Side-chain swaps in a minibinder against a hemerythrin domain

The target is the hemerythrin HHE cation binding domain-containing protein from Burkholderiaceae.

Target sequence: MSLTTILKGEHQEIFRLLEACRDLGLTDAGRAKLKEAKALVMAHLAREDRSLYPQMQQHAVTKDLATSYASEMKGISQEVLTFFDSLERGKTGMDFARQMGAAIVHLRQRMTREEIRLYPAFDQHCA

Starting binder sequence: SELEERAREAIRQAREIARDEAGGDEELADRFAADLSMPVFLMVYEGVDLGGWIKNWGKQEAEEAKDPENAERYRELFAEVLELAERIHAARQ

Predicted complex (target, then binder):
Amino acid sequence: MSLTTILKGEHQEIFRLLEACRDLGLTDAGRAKLKEAKALVMAHLAREDRSLYPQMQQHAVTKDLATSYASEMKGISQEVLTFFDSLERGKTGMDFARQMGAAIVHLRQRMTREEIRLYPAFDQHCA
Amino acid sequence: SELEERAREAIRQAREIARDEAGGDEELADRFAADLSMPVFLMVYEGVDLGGWIKNWGKQEAEEAKDPENAERYRELFAEVLELAERIHAARQ
Repeated sequence: MSLTTILKGEHQEIFRLLEACRDLGLTDAGRAKLKEAKALVMAHLAREDRSLYPQMQQHAVTKDLATSYASEMKGISQEVLTFFDSLERGKTGMDFARQMGAAIVHLRQRMTREEIRLYPAFDQHCA
Repeated sequence: SELEERAREAIRQAREIARDEAGGDEELADRFAADLSMPVFLMVYEGVDLGGWIKNWGKQEAEEAKDPENAERYRELFAEVLELAERIHAARQ
């Protein structure tokens, strides 16, 4: 199984977990799903840092794209941590709904860009 | 309602650009459209301030587009989606 096939599979599982968390809300089950999603997100980002970006940064054709995406990911990682901290503080109602929706939107947009741009570039030049 | 219809059409056109940039992948194109529809919904109905983020996203897509015509279309369409979302939200206040 190729690296990018593994990474796309992780995207699908992350969103499944986040959608389940949104559906369950601030219940024990919802919080358990959120913790599971957080763990998978962090493992996914580490896999990209360890296995994806270094290889792309060694090729002139993919170097600038990989450097840009890796730099943006640092901001996304901090955003994810801030999001989880907000939920741990017990926010409820419209603030919770707004923050959950925004976090999901930011993660989805980034991961769709990875699948349209980043991963095909890796497959074409580094695989 | 008219503004909402225009926003849906702009998103549909952006979806077609994404399909072209994704090598014809219909599933990724549908995801792109859903990705753009969700922040519009949040801005319009939940009052979430995502305007700066949508603007930056449009710039990223235009910068990363393989086809210069697609880059220009992204600039136009993202600007239009943002403007329409803001107008729809204002009309609902």

All structures here are computed, and each ranking reflects a predicted interface rather than a measured affinity.

The first mutant carries R31→Q in the binder's second helix, where the arginine hydrogen-bonds to target T112 and forms a salt bridge with E115. It ranks higher than the starting design and becomes the parent. Glutamine keeps the bond to T112 without the bridge, and binder E64 gains a salt bridge to target R117. A neutral side chain may better suit this arginine-rich face of the target.

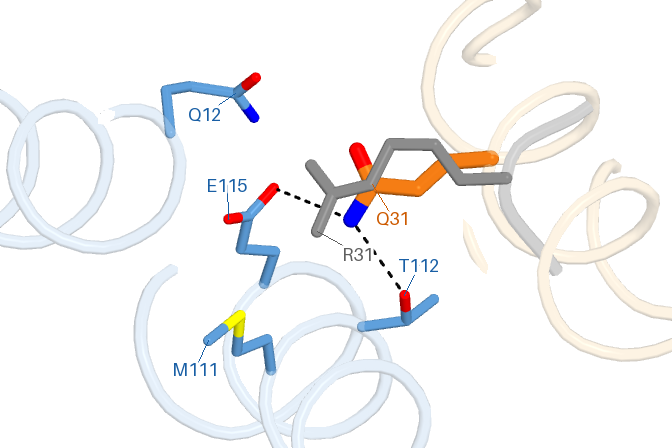
R31→Q beside target T112 and E115, with the old side chain gray, the new one orange and target residues blue. In every panel, a dashed line is a polar contact in that particular model; a bond that most other predictions lack is treated as absent in the text.

R12→E/P39→A changes a first-helix arginine with no lasting target contact and a second-helix proline that rests on target V105. This mutant also ranks higher, and both swaps are carried forward. E12 stays clear of the target and A39 only grazes V105, which binder L42 now packs against. Removing proline may regularize the helix, although the charge reversal could also contribute.

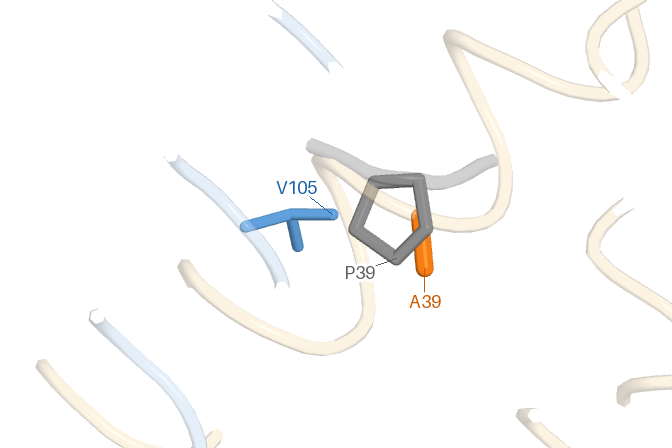
P39→A beside target V105.

In the third helix, W57→R replaces a tryptophan lying against target Q109. The mutant ranks far lower, and no reliable binding pose emerges. The likely cost is the loss of a broad aromatic surface, perhaps compounded by a positive charge near target R113.

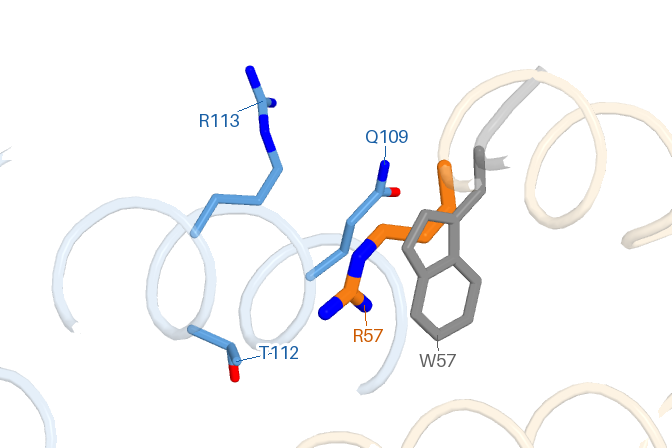
W57→R with target Q109, T112 and R113.

F32→M/A65→V alters a second-helix phenylalanine packed on target T112 and a loop alanine at the edge of R117. The pair ranks far below the parent. M32 and V65 only brush those residues, while binder M38 and L42 lose their packing on target I104 and V105. The ring may help seat the second helix, but the valine could equally be responsible.

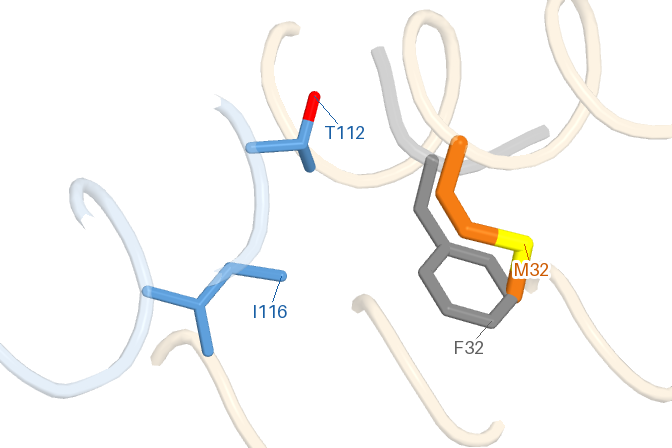
F32→M near target T112 and I116.

With L42→S/W57→S, serines replace the leucine covering target G101 and V105 and the tryptophan on Q109. The result ranks far lower. The model cannot place this binder with confidence, plausibly because small polar side chains leave too little nonpolar surface on both contacting helices.

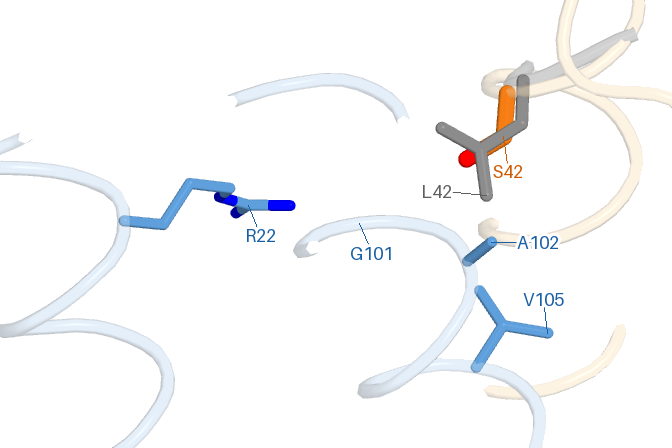
L42→S with target G101, A102 and V105.

E61→K/A65→Q acts around target R117, which forms a salt bridge with the third-helix glutamate and lightly contacts the alanine. The mutant falls far down the ranking and has no dependable pose. Lysine would turn attraction to R117 into repulsion, though position 65 has now changed in both this and an earlier low-ranking mutant.

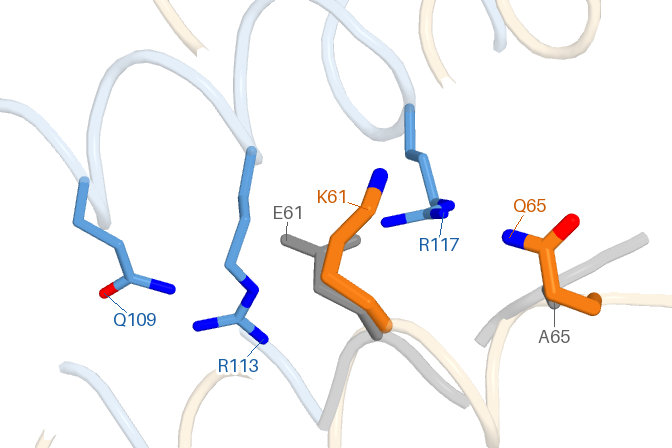
E61→K/A65→Q laid onto the parent's pose, with target Q109, R113 and R117.

The mutant E21→V/Q60→F exchanges a first-helix glutamate paired with target R117 and a third-helix glutamine hydrogen-bonded to target E72 and Q109. It ranks much lower, again without a settled pose. Neither nonpolar replacement can make those side-chain bonds, so charged target groups may be left without partners.

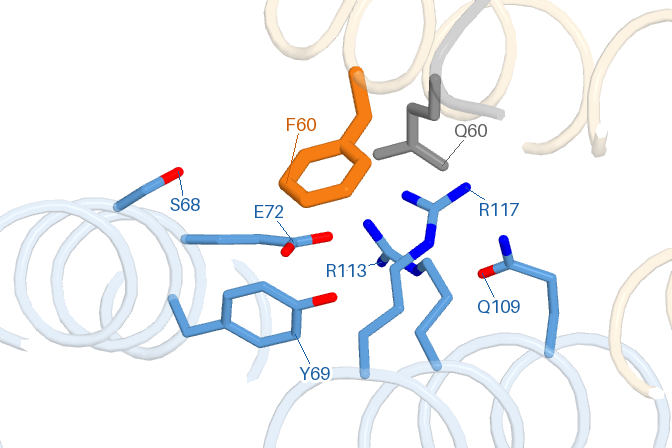
Q60→F among target E72, Q109 and R113.

W53→Q/D67→T involves a loop aspartate with no persistent target contact and a third-helix tryptophan that packs on target V105, H106 and Q109 and hydrogen-bonds to H106. The mutant ranks level with the parent, which is retained. Q53 only skims target A102 and H106, and T67 makes no lasting contact. Binder L50 now packs on A102, perhaps compensating for the missing ring.

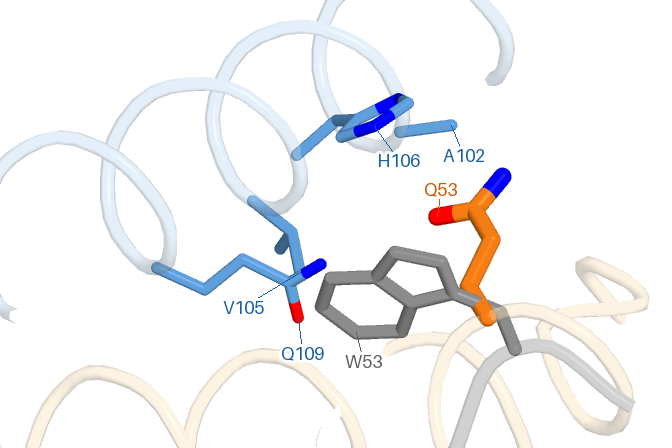
W53→Q with target A102, V105, H106 and Q109.

Two leucines change in L28→F/L50→V, the first in the second helix against target E115 and I116, the second in a loop just reaching V105 and H106. This combination ranks far lower and yields no trustworthy pose. Phenylalanine may crowd its site, or the β-branched valine may disturb the loop.

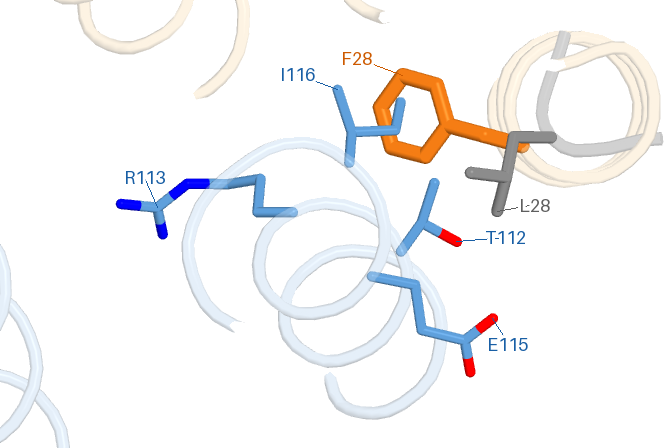
L28→F laid onto the parent's pose, with target E115 and I116.

F32→I/E64→N replaces the ring on target T112 and a third-helix glutamate that hydrogen-bonds to Y69 and forms salt bridges with R113 and R117. The ranking drops steeply, and the binder's placement becomes uncertain. Asparagine is shorter than glutamate and uncharged, so it probably cannot sustain that network, although the lost ring may matter as well.

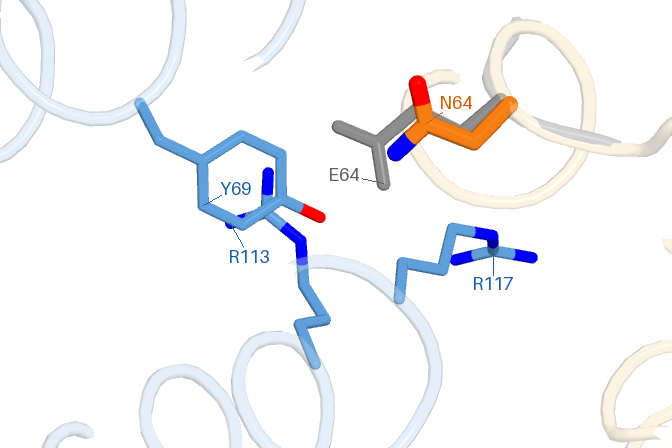
E64→N laid onto the parent's pose, with target Y69, R113 and R117.

E61→D/Y74→E shortens the glutamate paired with target R117 and replaces a fourth-helix tyrosine that scarcely reaches the same arginine. The mutant ranks far lower. D61 keeps the salt bridge and E74 has no regular target contact, so local contacts explain little. Binder F32, D35 and M38 all lose interactions, hinting that the tyrosine may support the fold that positions them.

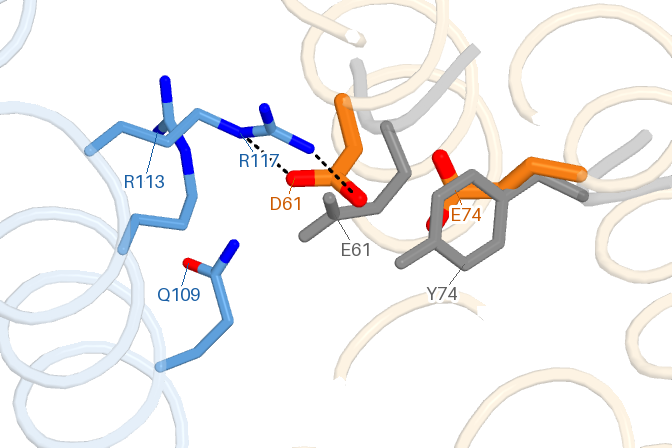
E61→D/Y74→E with target Q109, R113 and R117.

In L42→I/E46→W, both in the second helix, the outgoing leucine packs on target G101 and V105 and the glutamate has a backbone hydrogen bond with R98. This mutant ranks lower. I42 keeps the leucine's contacts, while W46 packs on R98 and G101 without the hydrogen bond. The added bulk may shift the binder, since its Q60 loses a bond to target Q109 and its E64 a salt bridge to R117.

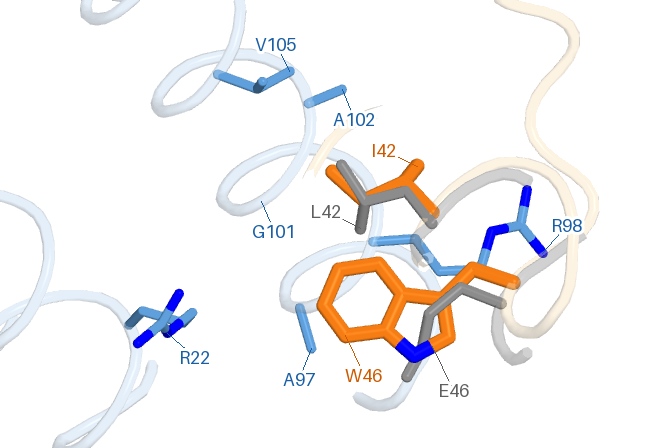
L42→I/E46→W with target R98, G101 and V105.

Q31→S/Q60→T shortens two glutamines, one bonded to and packed on target T112, the other bonded to E72 and Q109. It ranks far beneath the parent, with no convincing pose. Serine and threonine can form hydrogen bonds but may lack the reach needed here.

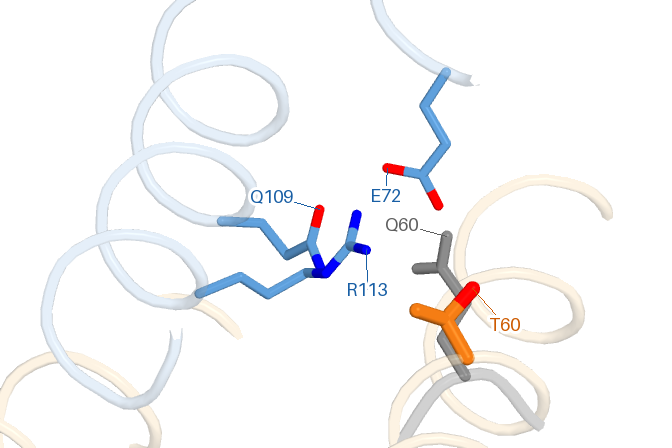
Q60→T with target E72, Q109 and R113.

W57→S/Q60→K revisits the tryptophan on target Q109 and the glutamine linking E72 and Q109. A much lower ranking follows. S57 still contacts Q109, and K60 forms a salt bridge with E72 but sits close to the like charge of target R113. Repulsion may offset the new bridge, and serine offers much less surface than tryptophan.

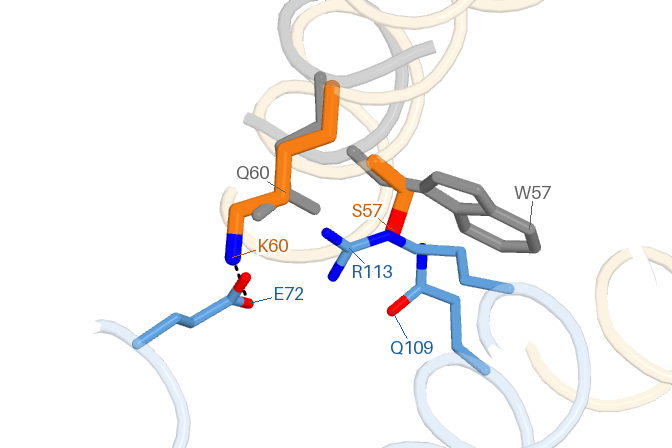
W57→S/Q60→K with target E72, Q109 and R113.

The single swap L28→V trims the leucine lying on target E115 and I116. The ranking is essentially unchanged, and the parent stays. Valine packs on the same residues, and binder Q31 gains hydrogen bonds to target Q12 and E115. A smaller aliphatic group appears sufficient here.

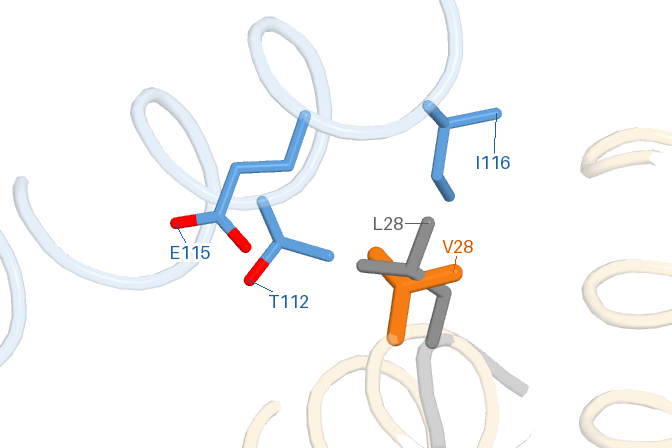
L28→V beside target E115 and I116.

L42→Y/L50→F puts rings in place of the leucine on target G101 and V105 and the loop leucine bordering V105 and H106. The mutant ranks about even with the parent and is not adopted. Y42 retains the old contacts and F50 packs on target A102 and V105, but binder F32 and M38 lose packing. The patch seems to have room for rings, with gains there offset elsewhere.

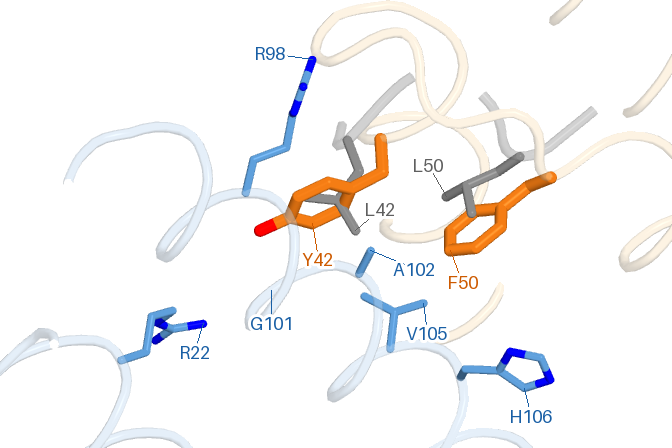
L42→Y/L50→F with target G101, A102, V105 and H106.

D35→N/W53→F changes a second-helix aspartate, which forms a salt bridge with target R108 and a hydrogen bond with T112, and the tryptophan over V105, H106 and Q109. It ranks higher and becomes the new parent. N35 still packs on R108 and bonds to T112, but trades the salt bridge for a hydrogen bond to the R108 backbone. F53 keeps the packing without the H106 bond, and binder L50 settles onto V105. A closer fit may outweigh the loss of salt bridges, including those from binder E61 and E64 to R117, but neither swap can be credited alone.

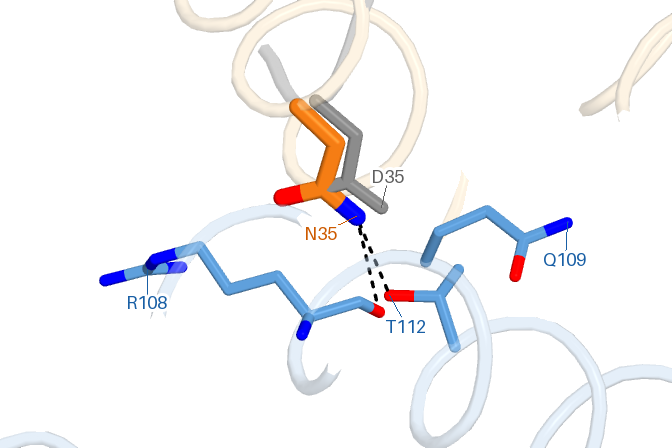
D35→N with target R108, Q109 and T112.

F32→W enlarges a ring that, in this parent, only grazes target T112 and I116. The mutant ranks about the same, so phenylalanine remains. W32 packs on both residues, and binder E61 and E64 regain their bridges to target R117. The site apparently accepts either ring, though the contacts do not explain why these additions bring no gain.

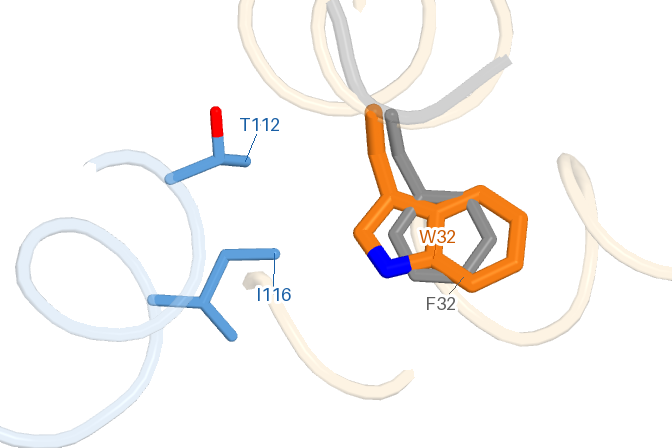
F32→W beside target T112 and I116.

F32→N/L42→D makes polar both the ring near target T112 and I116 and the leucine on G101 and V105. It ranks far lower. The new side chains make only glancing contact with those residues, and binder L50 slips off V105. Aspartate is probably costly to bury against a nonpolar patch, and asparagine lacks the ring's bulk.

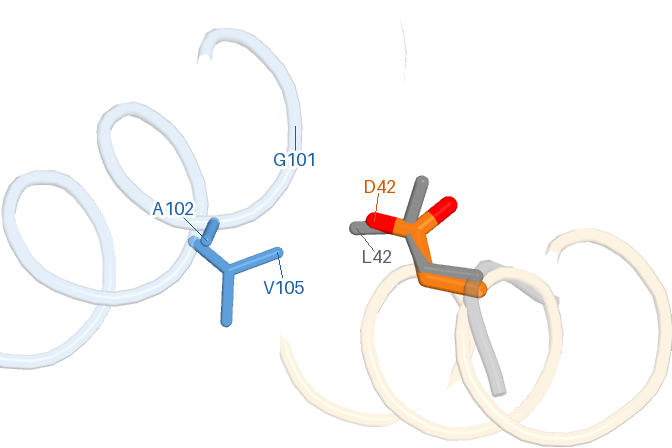
L42→D with target G101, A102 and V105.

The best design overall is therefore the parent carrying R12→E/R31→Q/D35→N/P39→A/W53→F. It ranks far higher than the starting design, and its interface is predicted with confidence.

Final binder sequence: SELEERAREAIEQAREIARDEAGGDEELADQFAANLSMAVFLMVYEGVDLGGFIKNWGKQEAEEAKDPENAERYRELFAEVLELAERIHAARQ

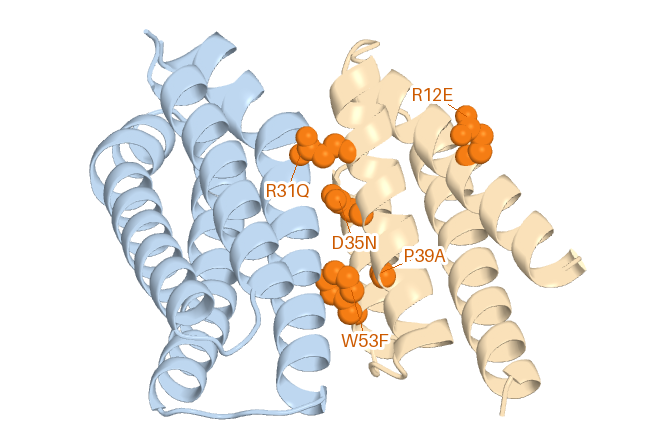
The final complex, with the target pale blue, the binder pale orange and side chains differing from the start as orange spheres.

The predictions favor a binder that covers the target's nonpolar patch at G101, I104 and V105, here with M38, L42, L50 and F53. Leucine or tyrosine suits binder position 42, and position 53 tolerates even glutamine. Further along the target helix, they favor tryptophan at 57 against Q109, an aromatic ring at 32 near T112, and leucine or valine at 28 against E115 and I116.

The favored polar contacts come from neutral amides at binder positions 31, 35 and 60, which reach target T112, R108 and the E72, Q109 and R113 cluster, and from glutamate at 64 facing Y69, R113 and R117. The predictions disfavor positive charge beside the target's arginines, small polar residues at 32, 42 or 57, and shortened side chains at 60 or 64, although most of these cautions rest on paired swaps.